# Substitutions in a nanobody designed against Coenzyme PQQ synthesis D

The target, Coenzyme PQQ synthesis D from Thermoanaerobacterium: MRYKKNNYVFIRKENDEEYLLYNSKKNETLLMNDIGYIIFEFAIKYENLDDIIYNVCKFTGDDIDSAKYTIKNFIDELIDKEIIIKVEKYE

The starting nanobody (VHH): EVQLQASGGGFVQPGGSLRLSCAASGASSDTSTMGWFRQAPGKEREFVSAILVGPLGGHYYADSVKGRFTISRDNSKNTVYLQMNSLRAEDTATYYCAWWDSFFISGTPRYWGQGTQVTVSS

A model of the two together, with the target as the first chain:
Amino acid sequence: MRYKKNNYVFIRKENDEEYLLYNSKKNETLLMNDIGYIIFEFAIKYENLDDIIYNVCKFTGDDIDSAKYTIKNFIDELIDKEIIIKVEKYE
Amino acid sequence: EVQLQASGGGFVQPGGSLRLSCAASGASSDTSTMGWFRQAPGKEREFVSAILVGPLGGHYYADSVKGRFTISRDNSKNTVYLQMNSLRAEDTATYYCAWWDSFFISGTPRYWGQGTQVTVSS
């Protein structure tokens, strides 16, 4: 299962720790921190949830068992807010 | 429904420290964020700091408080703290605890607590 960025979402880095997201279709502005941005970037980079979780935890130094549900819930919110879109594989 | 109880305000001299706390009750969500706003007389309410609920520990700070304020969360759930060091007169304000039903920060939290007064004066 793979994700891609919604083309109607624009992301601007505001400083080393904060990112501004604008969803032009919903006219919605959100603030996301650097950890959220890492989860977003890895969600569109890797091909499955396990790889996303593994690599986020490797980057942050968090324990996988303690962080995996928070990472999954964040990805679910990215989908709910239409920041990322599911891409199905045909294989 | 979430209820927020803020405490820890007070009167302090410049350079001093205070610790605010905010306990949340009534709901639990793995997608929530808690934080603080403040409002000085005659000014609009402004964002101070926020922390993600959960083990990742992501946080936000307004530029005006970076390096002086530290937000933290008690692992005994639903309580956040704001350690305010090196306080200045401009930090004088009513401080409001805030809750978002989201990992993302917007200008409109879902729930607000009652304010607690912080006064920094000689």
């Amino acid at each position: 299962m793979r994700y891609k960025k919604n083309n109607y979402v624009f992301i601007r880095k505001e400083n080393d720790e904060e990112y501004l997201l604008y969803n032009s279709k919903k006219n919605e502005t959100l603030l996301m921190n650097d950890i959220g941005y890492i989860i977003f970037e890895f969600a569109i980079k890797y091909e499955n949830l396990d790889d996303i979780i593994y690599n986020v935890c490797k980057f942050t130094g968090d324990d996988i068992d303690s962080a995996k549900y928070t990472i999954k819930n964040f990805i679910d919110e990215l989908i709910d807010k239409e920041i990322i879109i599911k891409v199905e594989k045909y294989e | 429904e979430v209820q927020l109880q803020a405490s820890g305000g007070g009167f302090v001299q410049p350079g001093g420290s205070l610790r605010l706390s905010c306990a949340a009750s009534g709901a639990s969500s793995d997608t929530s964020t808690m934080g603080w706003f403040r409002q000085a007389p005659g000014k609009e309410r402004e964002f101070v700091s926020a922390i993600l609920v959960g083990p990742l520990g992501g946080h936000y700070y307004a530029d005006s408080v970076k390096g002086r304020f530290t937000i933290s969360r008690d692992n005994s759930k639903n309580t956040v703290y704001l350690q305010m060091n090196s306080l200045r007169a401009e930090d004088t304000a009513t401080y409001y605890c805030a809750w978002w039903d989201s990992f993302f920060i917007s200008g409109t939290p879902r729930y607000w607590g009652q304010g607690t007064q912080v006064t920094v004066s000689s």

Numbering is sequential along each chain and follows no antibody scheme. The target site combines a strand, around L30 to N33, with a helical face carrying T70, N73, F74, E77 and K81. The binder's CDR3 reaches both, CDR1 and CDR2 meet the helical surface, and framework Y60 lies along the strand.

All structures and outcomes here are computed predictions, plausible but untested by experiment. Each variant is made from, and compared with, the best design so far, called the template.

## D30T and I105Y

Does the D30T, I105Y variant hold on to the target more tightly?

Seemingly not; its predicted grip loosens greatly. In the template, D30 of CDR1 only grazes target N73, while I105 of CDR3 rests against target L31 and shares a backbone hydrogen bond with it. The variant cannot be placed reliably. Tyrosine may fit poorly beside the strand, though either substitution could be responsible.

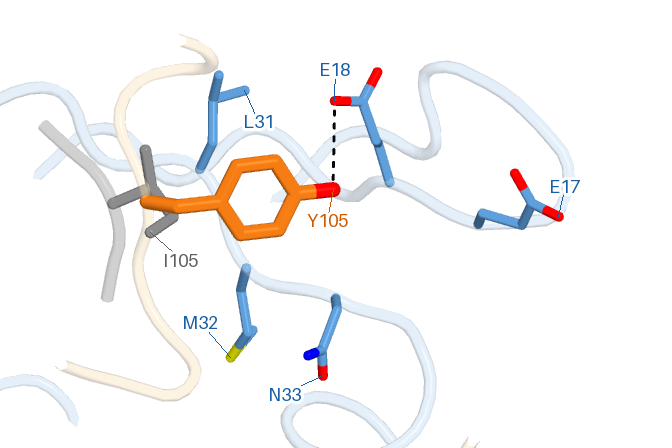
I105Y near target E18, L31 and N33, with the old side chain gray, the new one orange and target residues blue. These views use one predicted model apiece and draw its polar contacts as dashes; some don't hold up in repeat predictions, and the text doesn't count them.

## G54Y and F104I

Gain, loss or no change from G54Y with F104I?

A predicted loss. G54 in CDR2 hardly meets target T70, whereas F104 in CDR3 covers a largely hydrophobic patch including target L30, M32, F74, L78 and I83. No dependable complex emerges. Tyrosine might crowd its loop, or isoleucine, branched close to the backbone, might suit the patch poorly.

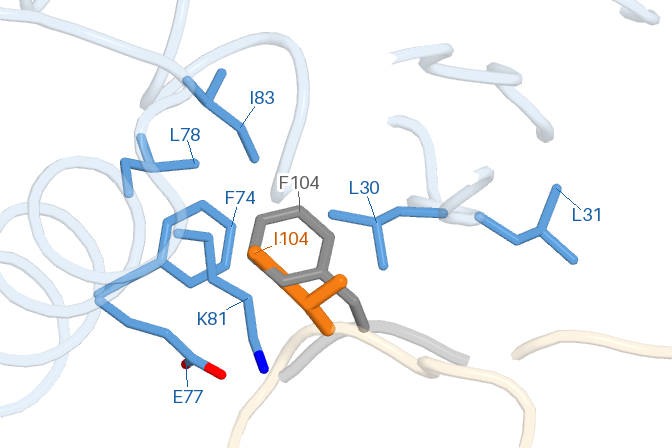
F104I among target L30, F74, L78 and I83.

## P55S and F103M

Does P55S with F103M favour or disfavour binding?

It is predicted to disfavour binding. P55 in CDR2 sits against target S66, A67 and T70, and F103 in CDR3 lies along the helix from T70 to E77. The new contacts are uncertain. Giving up both a rigid proline and a broad aromatic ring may unsettle this side of the interface.

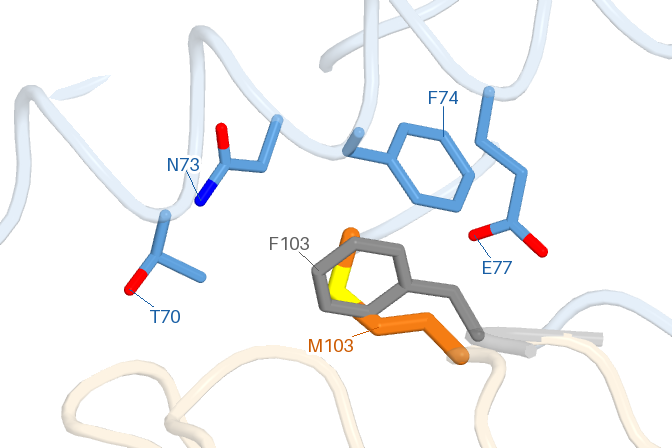
F103M beside target T70, N73, F74 and E77.

## P55I and I105R

Do P55I and I105R tighten the hold?

Seemingly not; the modelled grip loosens, and the binder's position becomes unclear. Isoleucine removes proline's backbone constraint beside the target helix, while arginine brings a charge to a position facing the nonpolar target L31. Either could be costly.

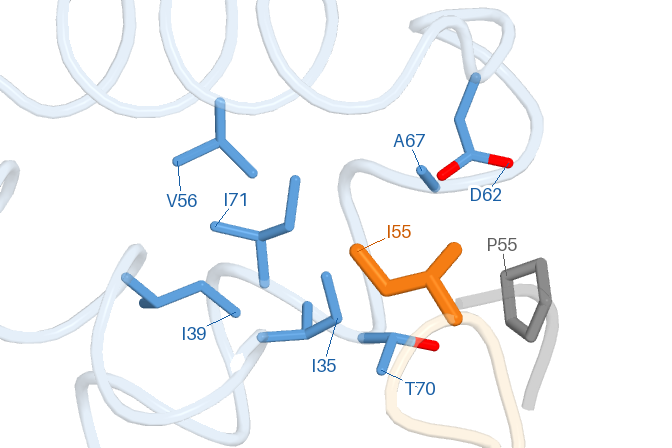
P55I near target I35, D62, A67 and T70.

## F103M and F104L

Gain, loss or no change from F103M with F104L?

A large predicted gain, and this variant becomes the template. M103 keeps only target F74, losing the rest of its helix contacts and a backbone hydrogen bond to E77. L104 retains target L30, M32, F74 and K81. Elsewhere, binder D30 gains a hydrogen bond to target T70, the backbone of binder Y61 gains one to target E18, and binder P55 leaves target A67.

Smaller, more flexible hydrophobic side chains may let the whole nanobody settle better. The credit belongs to the pair, since F103M fared worse alongside P55S.

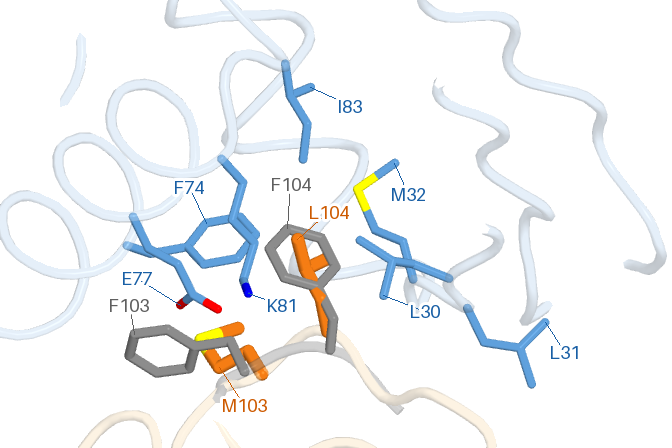
F103M and F104L with target L30, M32, F74 and K81.

## P55I and L104F

Is binding favoured or disfavoured by P55I with L104F?

Strongly disfavoured, in the prediction. I55 touches target S66 and A67 instead of T70, and the restored F104 adds contacts with target E77 and I83. Touching more of the target therefore need not help. The returning bulk, the missing proline or both may disturb the fit.

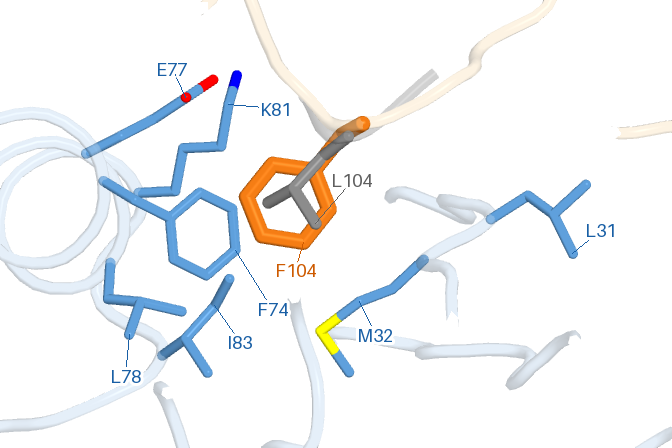
L104F among target M32, F74, E77 and I83.

## I105L and S106W

Does the I105L, S106W variant grip more tightly?

Seemingly not; its computed hold is far weaker, with no trustworthy arrangement on the target. In the template, I105 pairs with target L31, and its CDR3 neighbour S106 just brushes target T29 and L30. Tryptophan may be too large to sit beside that backbone pairing.

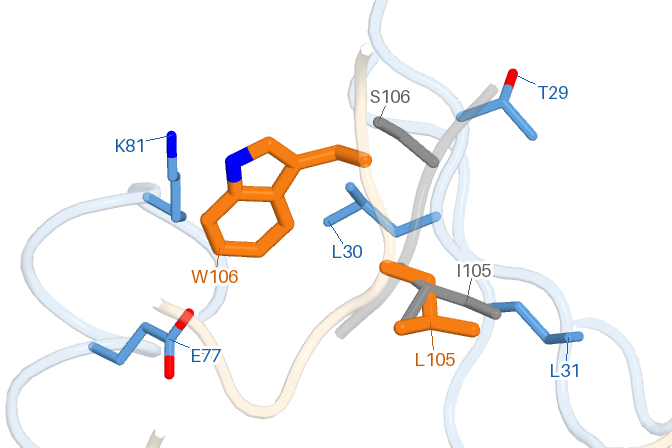
I105L and S106W near target T29, L30 and L31.

## T31S and I105L

Gain, loss or no change from T31S with I105L?

A predicted loss. Without threonine's methyl group, S31 in CDR1 scarcely reaches target N73. L105 preserves both the packing and the backbone bond with target L31, but binder Y60 loses its hydrogen bond to that residue. New contacts from binder L56 to target D62 and from binder L104 to target E77 apparently do not compensate.

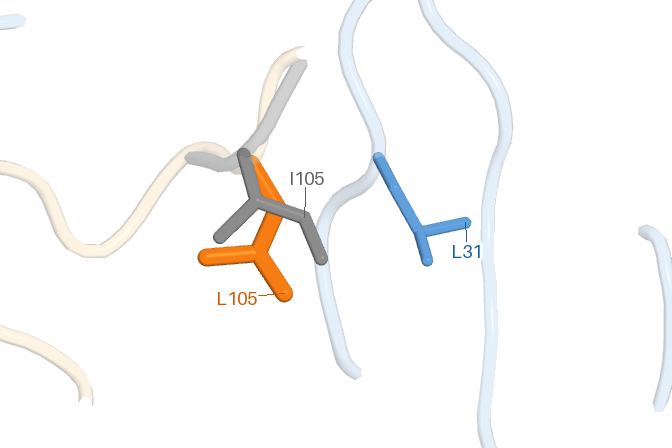
I105L beside target L31.

## L56V and G57H

Does L56V with G57H favour or disfavour binding?

It is predicted to do neither, so the template stays. In CDR2, the shorter V56 keeps target I35 and T70 but no longer reaches I71, while H57 forms a hydrogen bond with target D62. The polar gain may offset the lost packing.

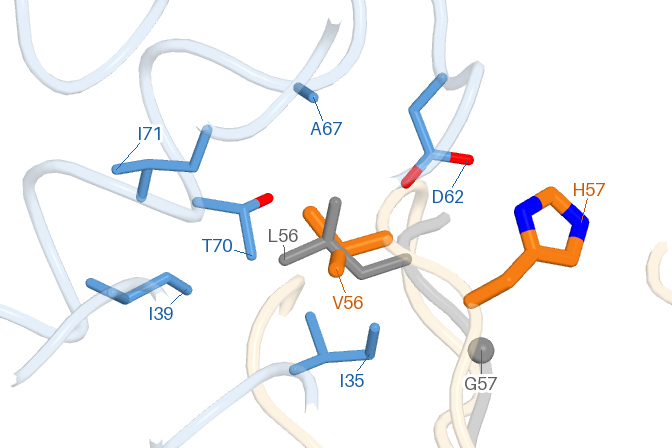
L56V and G57H near target I35, D62, T70 and I71.

## D30N and I105Q

Is the hold tighter with D30N and I105Q?

Seemingly not; it is predicted to be much looser, and the new contacts cannot be assigned. The template's D30 hydrogen-bonds to target T70 and N73. Asparagine keeps its shape but drops the charge, while glutamine offers a polar amide where I105 met the hydrophobic target L31. Both could matter.

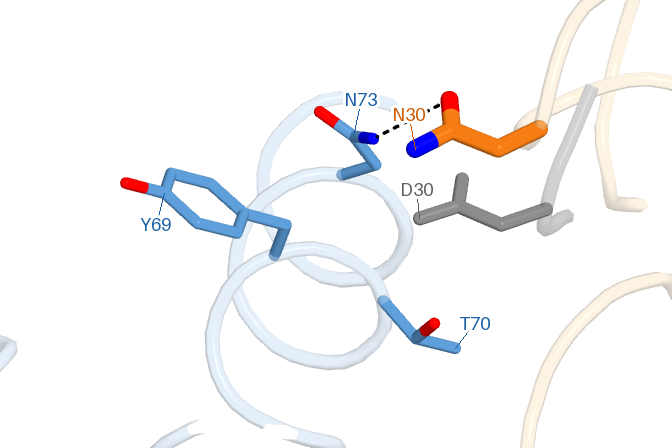
D30N beside target Y69, T70 and N73.

## D30Q and I105S

Gain, loss or no change from D30Q with I105S?

A large computed loss, without a credible bound position. Glutamine is neutral and longer than aspartate, so it may miss the hydrogen bonds to target T70 and N73. Serine could in principle keep the backbone pairing with target L31, but has little surface to lay against it.

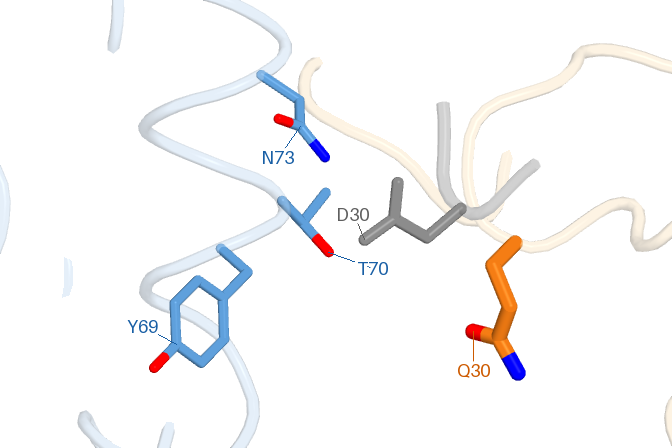
D30Q, overlaid on the template's position, near target Y69, T70 and N73.

## D30R and L56Y

Do D30R and L56Y favour or disfavour binding?

They are expected to disfavour it strongly, and no reliable complex results. Arginine reverses the charge and lengthens the side chain facing target T70 and N73. Tyrosine may be too bulky for the space L56 occupies among target I35, T70 and I71.

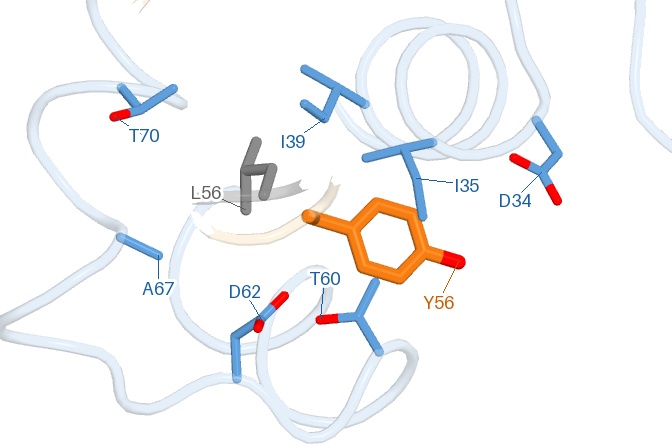
L56Y, overlaid on the template's position, near target I35, D62 and T70.

## I105M and S106M

Does the I105M, S106M variant hold on more firmly?

Seemingly not; the predicted grip weakens sharply and its placement is doubtful. Methionine keeps position 105 hydrophobic, but lacks the compact branched shape that meets target L31. At 106, it may crowd target T29 and L30, which serine only skims.

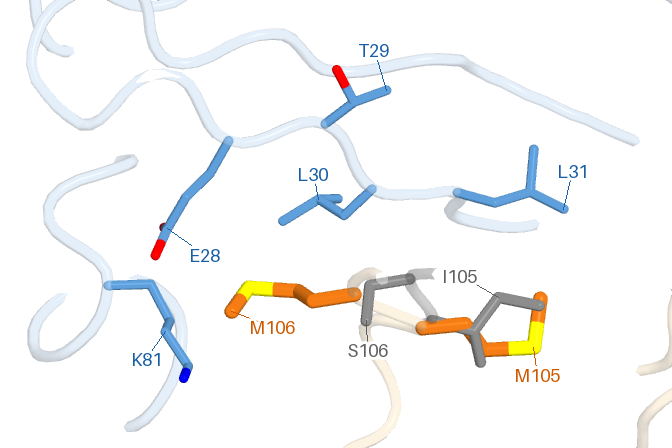
I105M and S106M along target T29, L30 and L31.

## V53I and G57K

Gain, loss or no change from V53I with G57K?

A predicted gain, and both CDR2 substitutions enter the template. Position 53 has no consistent target contact before or after, and K57 merely grazes target I35, so the contacts do not explain the result. An effect on loop shape, or lysine's attraction to acidic target residues, is conceivable.

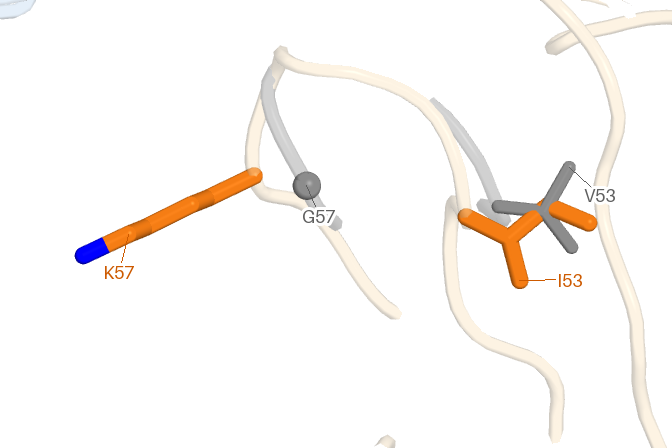
V53I and G57K, with no target residue close enough to be drawn.

## L52K and G58M

Is L52K with G58M favourable or unfavourable for binding?

Very unfavourable, as modelled. Both CDR2 positions previously had only glancing contacts. Now K52 presses on target T70, and M58 on target N33, I35 and F74. The backbone of binder M103 gains a hydrogen bond to target E77, but binder D30 loses target T70 and binder H59 loses its bond to target E17. The long side chains may wedge the binder out of position.

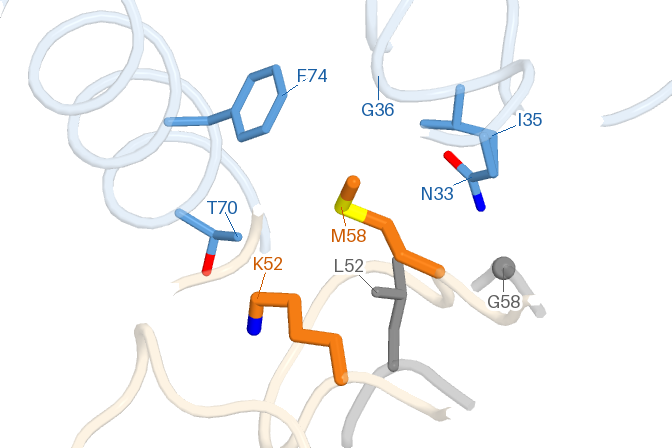
L52K and G58M with target N33, I35, T70 and F74.

## K57Y and G58S

Do K57Y and G58S strengthen the grip?

Seemingly not; the predicted grip stays similar, and the template is kept. Like lysine, Y57 only brushes target I35. S58 meets target N33 and hydrogen-bonds to D34, and binder Y60 gains a bond to target N33. Binder H59 loses its bond to target E17, perhaps cancelling the benefit.

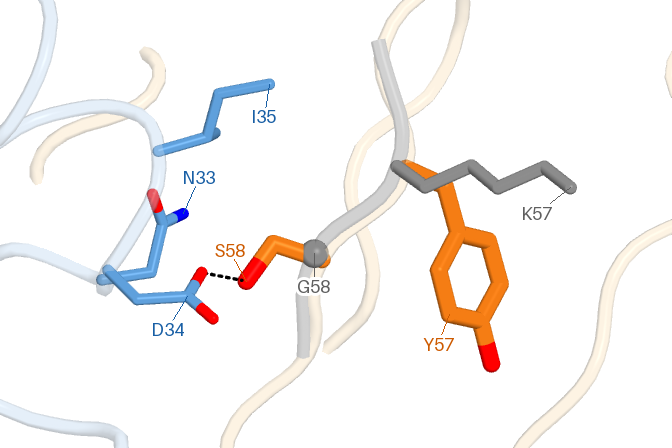
K57Y and G58S beside target N33, D34 and I35.

## I105V and S106L

Gain, loss or no change from I105V with S106L?

A large predicted loss. V105 keeps the backbone bond to target L31 but loses the packing, and binder Y60 loses its own bond there. L106 settles against target L30, while binder L104 trades that contact for target E77. This suggests that backbone pairing needs support from the surrounding side chains.

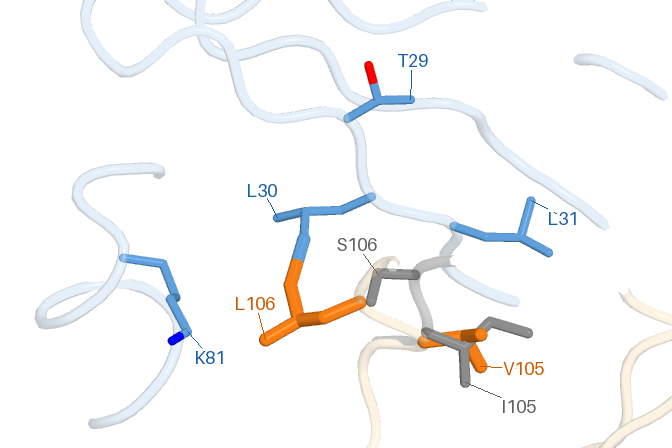
I105V and S106L near target T29, L30, L31 and K81.

## L104I and S106D

Does L104I with S106D favour or disfavour binding?

It is computed to disfavour binding, although the contacts show no clear cause. I104 meets the same target residues as leucine, D106 rests on target L30, and binder H59 gains packing with target E17. A carboxylate against a leucine may be unfavourable, as may isoleucine's different branching.

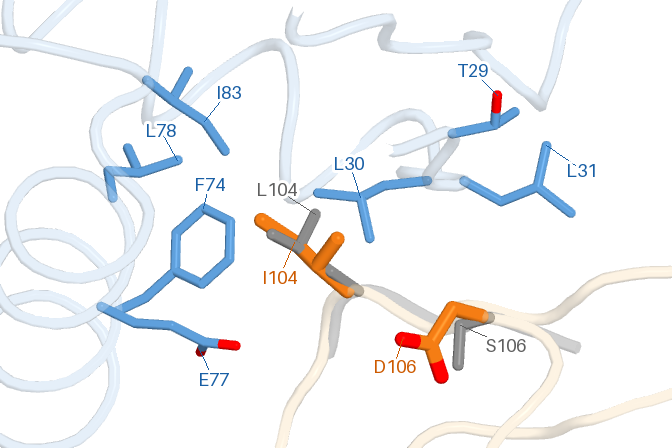
L104I and S106D near target T29, L30, F74 and E77.

## L52N and S102G

Does the L52N, S102G variant hold on more tightly?

Seemingly yes; predicted binding improves, and both substitutions are kept. N52 hydrogen-bonds to target N33, which leucine hardly reached. In CDR3, G102 gives up serine's bond to target E77, but the backbones of binder M103 and L104 now bond to that glutamate. Glycine may free the loop to present them, though neither substitution is tested alone. Binder P55 also regains target A67, while binder D30 loses its bond to target T70 and binder L104 leaves target L30.

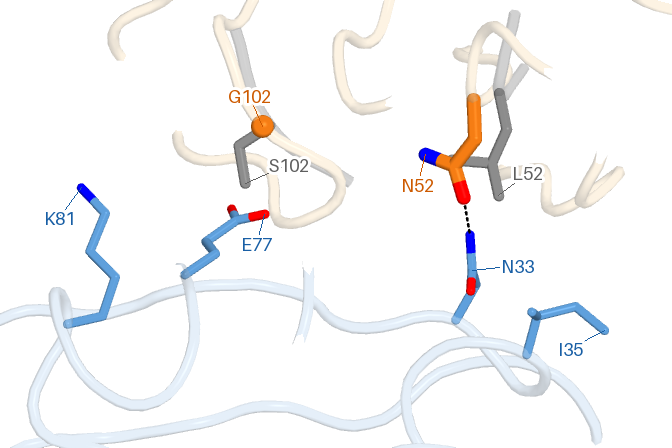
L52N and S102G with target N33, I35, E77 and K81.

## The design with L52N, V53I, G57K, S102G, F103M and L104 in place of F104

The best design overall, predicted to bind far better than the start: EVQLQASGGGFVQPGGSLRLSCAASGASSDTSTMGWFRQAPGKEREFVSAINIGPLKGHYYADSVKGRFTISRDNSKNTVYLQMNSLRAEDTATYYCAWWDGMLISGTPRYWGQGTQVTVSS

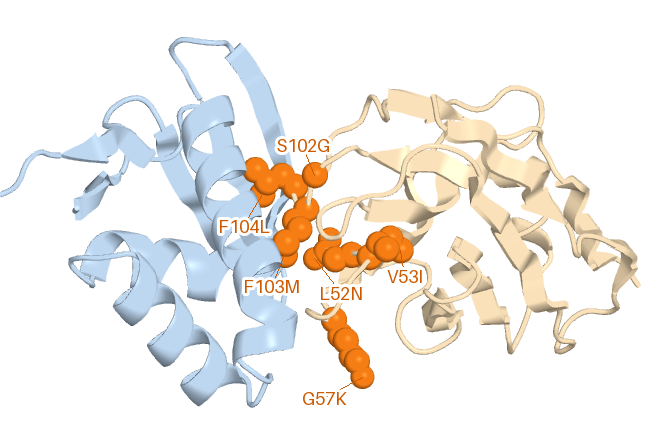
The final complex, with the target pale blue, the binder pale orange and side chains that differ from the start as orange spheres.

What does this target want from a binder?

Along the target strand, the predictions favour backbone hydrogen bonds supported by hydrophobic packing. Binder I105 pairs with target L31, binder Y60 bonds to the backbone of target L31 and N33, and the backbone of binder Y61 bonds to target E18. A small polar side chain, N52, adds a bond to target N33.

Around target F74, they favour medium-sized hydrophobic residues, M103 and L104, over two phenylalanines, with G102 beside them and the loop's backbone bonded to target E77. Binder T31, P55 and L56 complete the interface with compact side chains around target T70. Binder position 57 appears tolerant.

Because substitutions come in pairs, blame at any one position is an inference. Still, every variant that replaces binder D30, P55, I105 or S106 is predicted to bind worse. The predictions therefore favour keeping those residues, and avoiding bulk or charge at 106 and long side chains together at 52 and 58.